Reshaping a nanobody against the melibiose operon regulatory protein

The surface covered by this nanobody was mostly helical, with a little loop, and it mixed hydrophobic side chains with tyrosines and charged residues. It belonged to the melibiose operon regulatory protein from Bacillota, and the sequence used may be just one domain. Every structure and binding effect here was computed, and nothing was measured.

The target sequence was: MSVGHCGRLFMQVLQTTPYEYLINYRIKKSLELLGKEKTTISQIALEVGFNDVSHFIQSFKKRMSITPKQYQKQLFSHQNNIQDI

The starting nanobody was: QVQLVESGGALVQPGGSLRLSCAASGFTLSDSIARWYRQAPGKEREWVAGMIMISGFTSYEDSVKGRFTISRDDARNTVYLQMNSLKPEDTAVYYCNVIDPLNYWGQGTQVTVSS

Structure prediction before any mutation:
Amino acid sequence: MSVGHCGRLFMQVLQTTPYEYLINYRIKKSLELLGKEKTTISQIALEVGFNDVSHFIQSFKKRMSITPKQYQKQLFSHQNNIQDI
Amino acid sequence: QVQLVESGGALVQPGGSLRLSCAASGFTLSDSIARWYRQAPGKEREWVAGMIMISGFTSYEDSVKGRFTISRDDARNTVYLQMNSLKPEDTAVYYCNVIDPLNYWGQGTQVTVSS
Repeated sequence: MSVGHCGRLFMQVLQTTPYEYLINYRIKKSLELLGKEKTTISQIALEVGFNDVSHFIQSFKKRMSITPKQYQKQLFSHQNNIQDI
Repeated sequence: QVQLVESGGALVQPGGSLRLSCAASGFTLSDSIARWYRQAPGKEREWVAGMIMISGFTSYEDSVKGRFTISRDDARNTVYLQMNSLKPEDTAVYYCNVIDPLNYWGQGTQVTVSS
């Protein structure tokens, strides 16, 4: 069974290529980390398995329609309406 | 078995409102990315709205901002699209899309704004 044949079967059963599954998984993991203020976008990209920060940013934007930085800023802007701390 | 079941599409007059539903079964939406797309006849499918479920963050295409609202009901494992002030140009098949991490699509529900 060829690599291309496995990819076609994966797509037919799961409606997602193996590569897209991996990217989607990494993007979902990044959402947890982006909600925490302690790491940079570059550190998050590496932690979830991207070798290239630009690829992380583009992959995130493709799925979310905003950049990881914009998402992070809006999360903390919303939460900063709390009076304490 | 994973399913997305869309409902709520109808024929309405301009200025009217509709609520679309996207009910998920076989997985929990709480960690997913939910999106609404639409496709008008002869046009490419376009993104309309999205929700990052873990945070509740929502985003909208410019032409629907202020008219459409995406929301959720965790007890029903469902995402909604409330569409107000509907215009003839909103006529399309509306599709629910969810990433978790598999990429799921519903079959679409027809919205027609006409009279």

Residues are numbered sequentially along each chain, without an antibody scheme. Every mutation was made in the binder, on the best sequence so far, which we'll call the working design. Only improvements were carried forward.

We began with I33L, I52V and F57H. In CDR1, I33 lay against target L31 and M64. In CDR2, I52 touched target L31, M64 and Y71, and F57 touched target I66, Y71 and Q74. Predicted binding moved in neither direction to speak of, so the start remained the working design. L33 met target R63 and M64, V52 kept the same partners, and H57 touched target Y71, Q74 and L75, hydrogen bonding to Q74. Gains and losses may have cancelled.

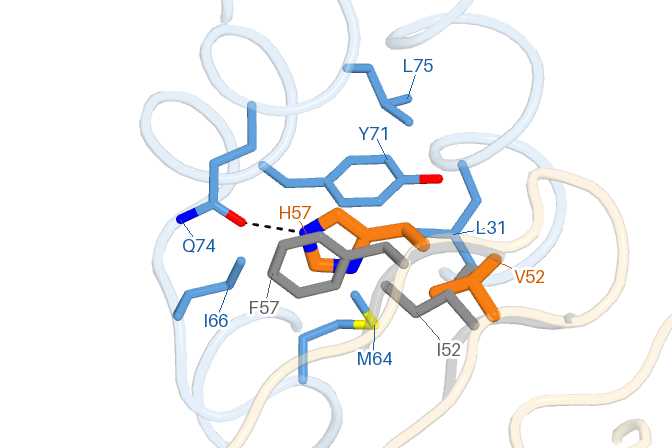
F57H and I52V are shown with old side chains in gray, new ones in orange, and target residues, including L31, M64, Y71 and Q74, in blue. These views use one predicted model apiece and draw its polar contacts as dashes; the text goes by what most predictions agree on, which may be fewer bonds.

Next came I33V, L102Y and N103S. I33 touched target L31 and M64, while in CDR3, L102 rested on target L14 and Y21, and N103 made a backbone hydrogen bond to target T16. With these mutations, the complex was predicted to be more stable, and all three were kept. V33 retained target M64, Y102 lay against target Y21, and S103 preserved the backbone bond. Pairing aromatic rings may have helped, as might a smaller residue at 33, but their effects could not be separated.

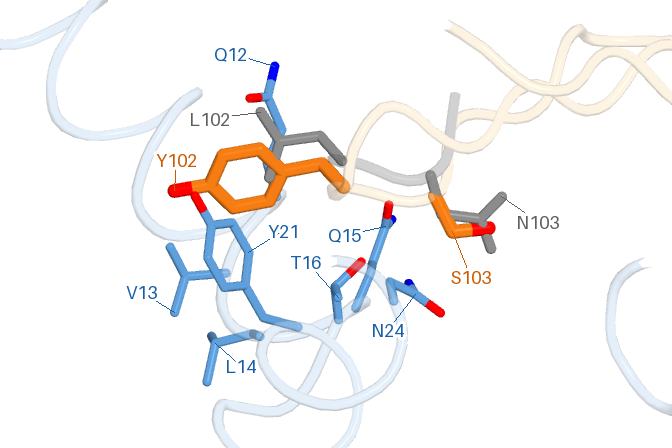
L102Y and N103S appear beside target L14, T16 and Y21.

Then came D31G, D100E and P101N. D31 had a backbone hydrogen bond to target K28, and D100 a salt bridge to the same lysine. P101 nestled against target Y21, N24 and Y25, with a backbone hydrogen bond to N24. In this variant, the binder's predicted hold was far weaker. No reliable bound arrangement emerged, although adding glycine and removing proline might have loosened both loops.

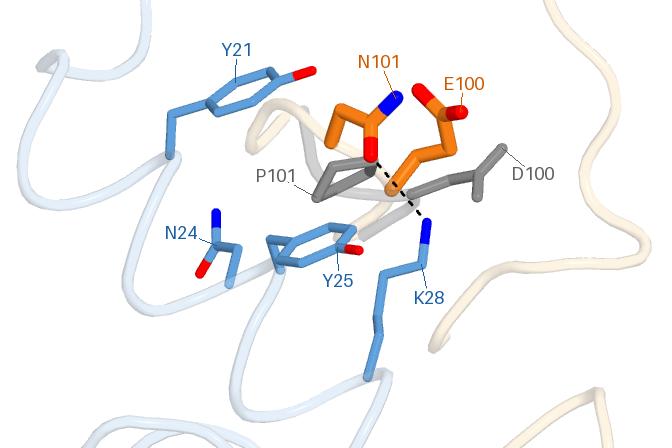
P101N and D100E appear with target Y21, N24, Y25 and K28.

D31W alone replaced the aspartate that made that backbone bond to target K28. The direction of predicted binding was upward, and W31 joined the working design. The tryptophan itself found no steady partner. Instead, binder S30 gained a backbone hydrogen bond to target K28, binder S32 settled against that lysine, and binder R35 gained a hydrogen bond to the backbone of target K62. The benefit was probably indirect, through the way CDR1 sat.

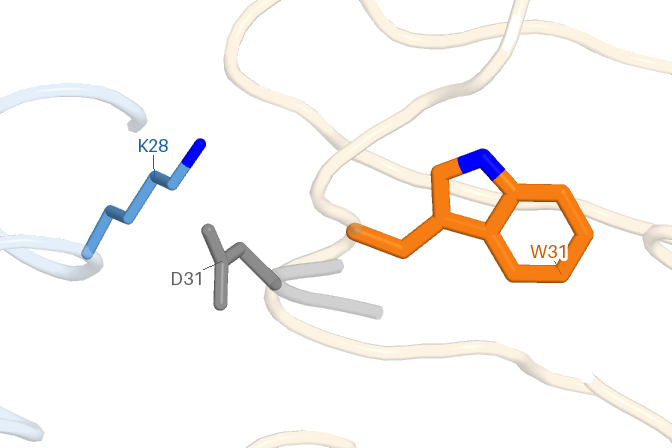
D31W is drawn with target K28.

S55N changed a CDR2 serine that both touched and hydrogen bonded to target Y71. Once the binder acquired it, the complex was expected to be far less stable. The binder could not be placed with confidence. Asparagine can also hydrogen bond, but perhaps its size and geometry did not suit the serine's spot.

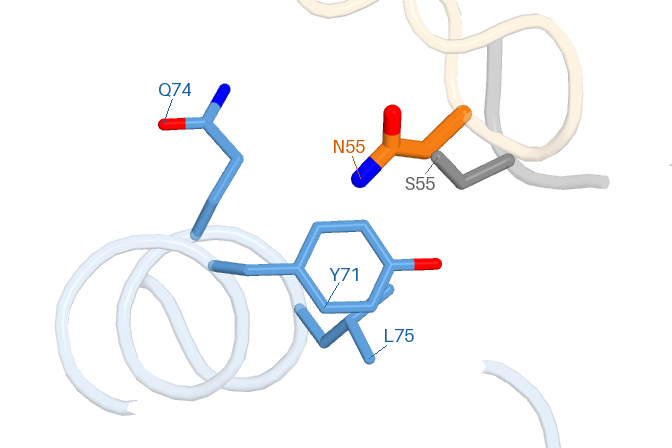
S55N is shown near target Y71, Q74 and L75.

S32W altered the CDR1 serine that now leaned on target K28. In this variant, the modelled hold was much weaker. There was no dependable structure to inspect, but a bulky indole may have crowded the loop's approach to the helix.

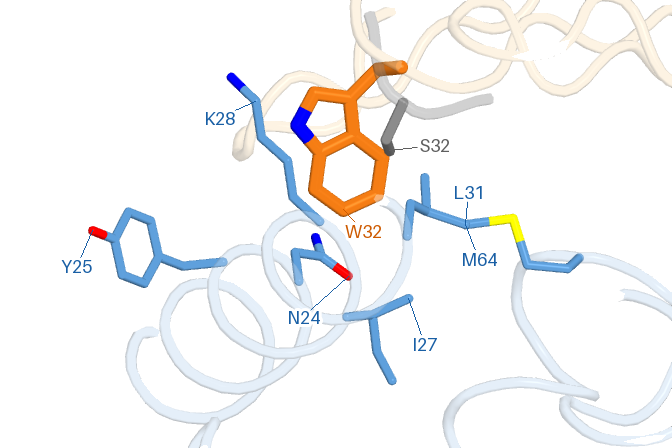
S32W appears among target N24, K28, L31 and M64.

S55M returned to the serine bonded to target Y71. Predicted binding went sharply downward, and the binder's position became uncertain. Methionine is longer and has no hydroxyl, so crowding and a lost hydrogen bond were both plausible causes.

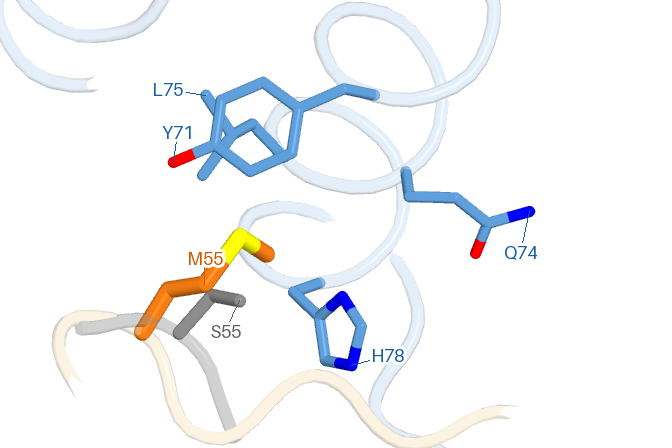
S55M is drawn with target Y71, Q74, L75 and H78.

I52Y replaced the isoleucine seated against target L31, M64 and Y71. With tyrosine there, the complex was predicted to be far less stable. No trustworthy contacts could be assigned. This largely hydrophobic patch may have lacked room for a rigid ring with a polar tip.

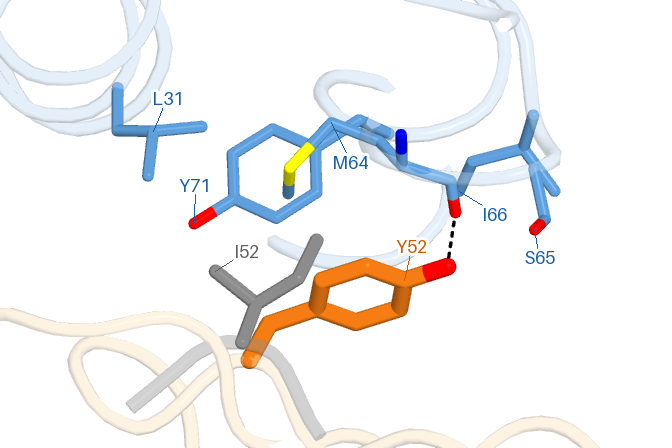
I52Y appears with target L31, M64, I66 and Y71.

S55W put an aromatic side chain in place of the serine touching target Y71. The binder's computed hold was far weaker, with no well-defined binding mode. Any benefit from a ring beside that tyrosine was presumably outweighed by its bulk or the missing hydroxyl.

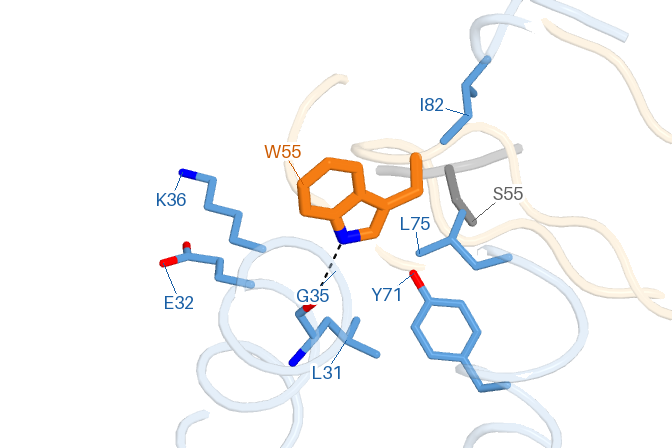
S55W is shown with target L31, E32, Y71 and L75.

S59T added a methyl group to a CDR2 serine that only grazed target M64 and S65. Predicted binding moved upward, and T59 entered the working design. The threonine rested against target I66, suggesting that the extra carbon reached a hydrophobic surface that serine had left unused.

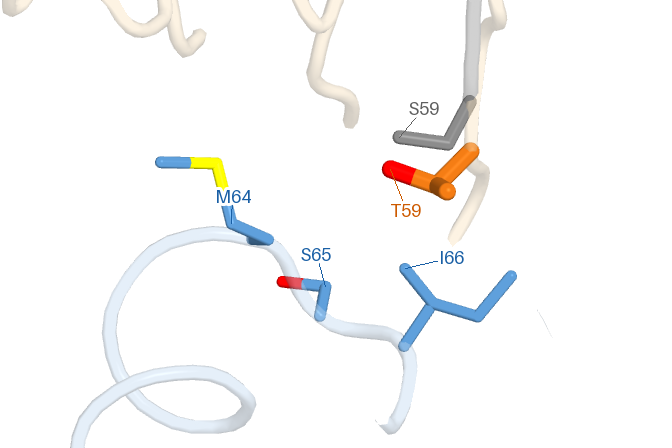
S59T appears beside target M64, S65 and I66.

I54Y, F57M and I99E came together. In CDR2, I54 touched target E32 and F57 touched target Y71 and Q74, while I99 in CDR3 lay against target N24 and R63. Given all three, the complex was expected to be much less stable. With no reliable structure, the loss could not be pinned on extra bulk at 54, the missing ring at 57 or the new charge at 99.

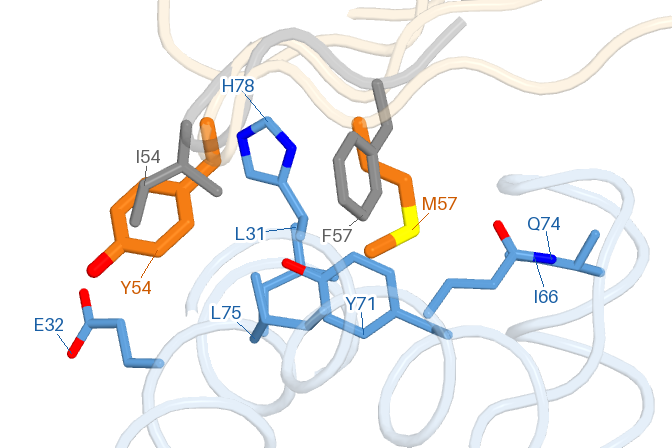
F57M and I54Y are drawn with target L31, E32, Y71 and Q74.

I52M offered another hydrophobic side chain to isoleucine's partners, target L31, M64 and Y71. In this variant, the predicted hold was far weaker, and the binder had no convincing placement. Taken with I52Y, this suggested that the patch needed a compact, branched shape as well as nonpolar character.

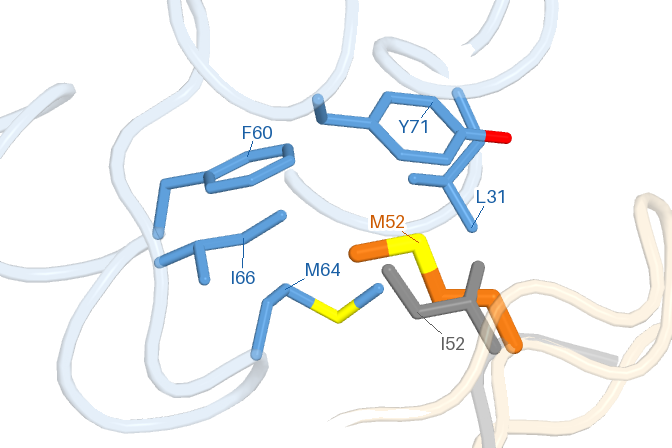
I52M appears among target L31, F60, M64, I66 and Y71.

I54L shifted the branch point of the side chain touching target E32. Predicted binding stayed about level, and the working design kept I54. Leucine touched target L31 as well as E32, for no evident gain. The position seemed tolerant of a similarly sized hydrophobic residue.

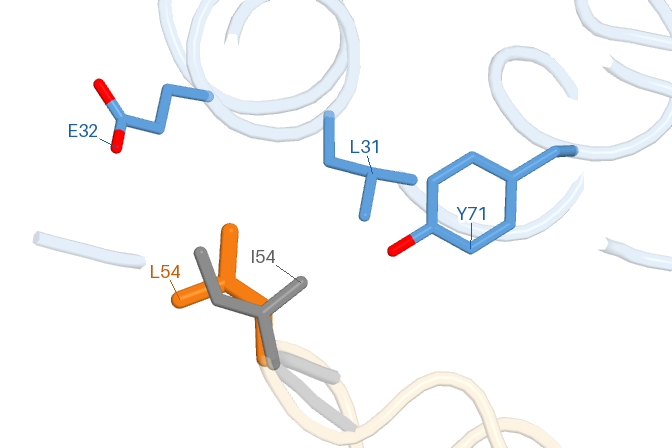
I54L is shown with target L31, E32 and Y71.

V33I, F57Y and I99L changed the valine on target M64, the phenylalanine on target Y71 and Q74, and the isoleucine on target N24 and R63. With these in place, the complex was computed to be far less stable. No dependable contacts were available to explain why. Each swap was chemically conservative, and none could be singled out.

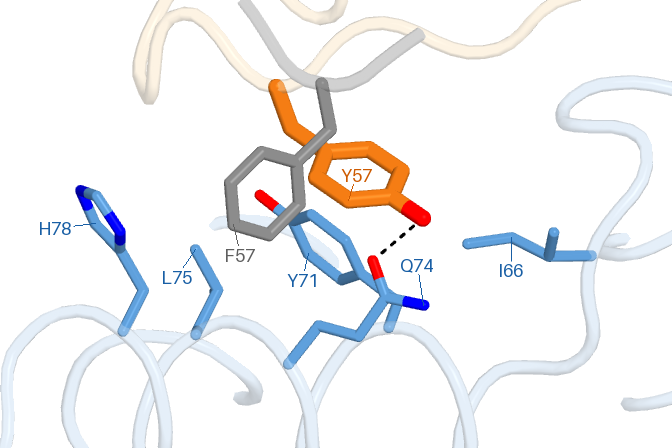
F57Y appears near target I66, Y71, Q74 and L75.

S55P brought proline to the position where serine hydrogen bonded to target Y71. The binder's modelled hold was weaker. P55 touched target L75 instead, and neighboring contacts shifted. Binder I52 reached target I66, and binder I54 made a backbone hydrogen bond to target Y71. Binder T59 moved from target I66 to S65, and framework W47 lost a hydrogen bond to target S65. The new contacts apparently did not make up for the old.

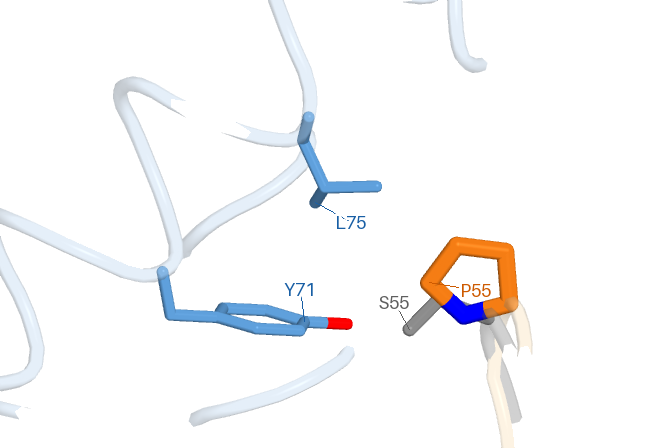
S55P is drawn beside target Y71 and L75.

S32N placed an amide where serine leaned on target K28. The predicted direction for binding was downward. Asparagine merely brushed target N24, K28, L31 and M64, and binder W47 lost its hydrogen bond to target S65. As with tryptophan, a larger residue here may have kept the binder from seating closely.

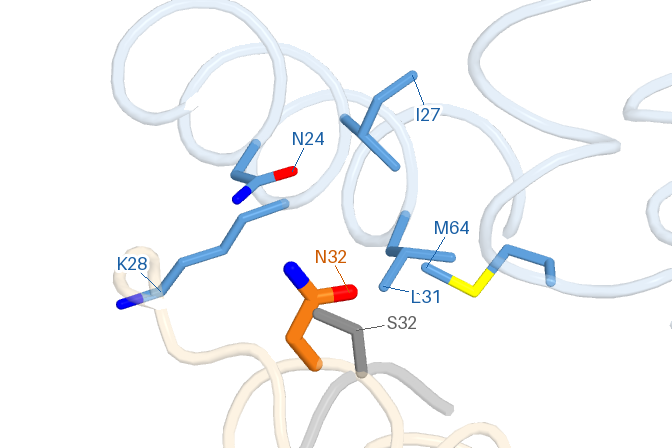
S32N appears with target N24, K28, L31 and M64.

I54T made the side chain against target E32 smaller and more polar. With threonine there, the complex was predicted to be less stable. T54 only skimmed target L31 and Y71. Since leucine had been tolerated, the position probably needed enough hydrocarbon to reach the glutamate.

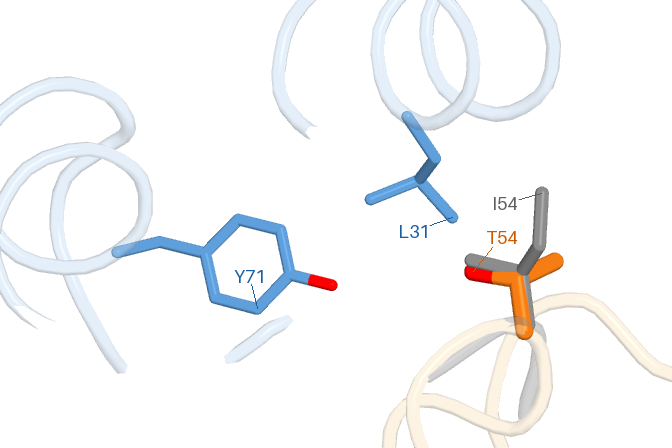
I54T is shown with target L31 and Y71, with the old binder overlaid on the new pose.

V33L lengthened the CDR1 side chain resting on target M64. In this variant, the predicted hold was far weaker. Leucine touched target R63 as well as M64, but binder S32 left target K28, and binder W47 lost its hydrogen bond to target S65. In this working design, the longer side chain may have propped the surfaces apart.

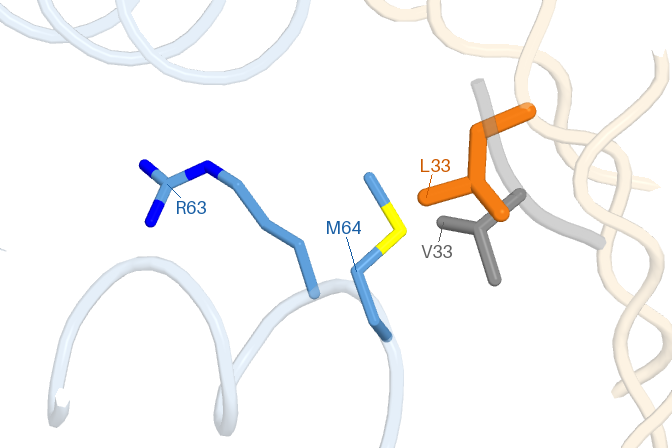
V33L appears beside target R63 and M64.

F57N exchanged the ring lying against target Y71 and Q74 for a small amide. Predicted binding fell steeply, although asparagine still touched Y71 and gained a hydrogen bond to Q74. That bond, which would compete with water, was probably a poor substitute for a broad aromatic face.

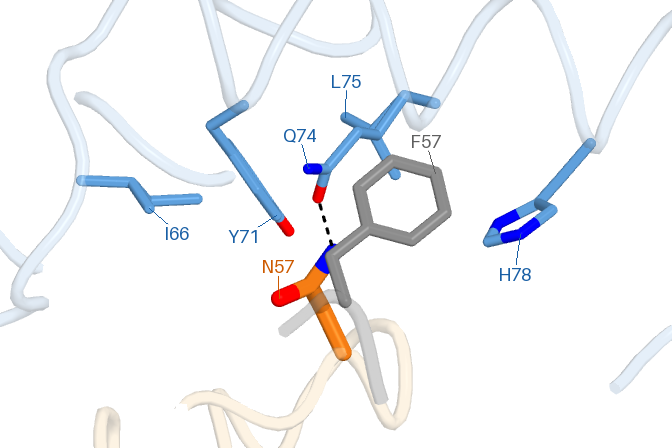
F57N is drawn with target I66, Y71, Q74 and L75.

The best design overall carried D31W, I33V, S59T, L102Y and N103S, and it was predicted to bind far better than the start, with a confidently modelled interface.

Its sequence was: QVQLVESGGALVQPGGSLRLSCAASGFTLSWSVARWYRQAPGKEREWVAGMIMISGFTTYEDSVKGRFTISRDDARNTVYLQMNSLKPEDTAVYYCNVIDPYSYWGQGTQVTVSS

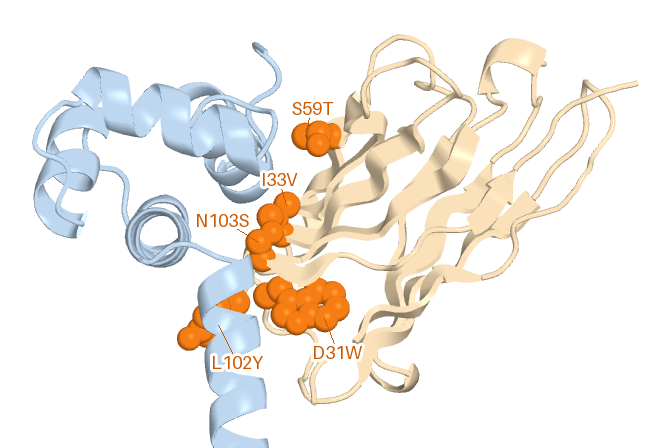
The whole final complex shows the target in pale blue, the binder in pale orange, and the side chains that differ from the start as orange spheres.

So what did this target want? Around target L31, M64 and Y71, the predictions favored compact, branched hydrophobic residues, namely binder V33 and I52. They favored a small hydroxyl at binder 55 to bond with target Y71, a ring at 57 against target Y71 and Q74, isoleucine or leucine at 54 against target E32, and threonine at 59 against target I66. In CDR1, they favored a small S32 beside target K28, with W31 apparently helping indirectly.

The rest of the modelled interface paired binder R35 with the backbone of target K62, and binder W47 with target S65. CDR3 supplied hydrophobic I99 against target N24 and R63, acidic D100 for target K28, the rings of P101 and Y102 around target Y21, and a backbone bond from S103 to target T16, though none of these positions was tested alone.

The predictions argued against enlarging binder positions 32, 33, 52 or 55, and against small polar residues at 54 or 57. They favored preserving the close fit of the whole interface over adding a contact at its expense.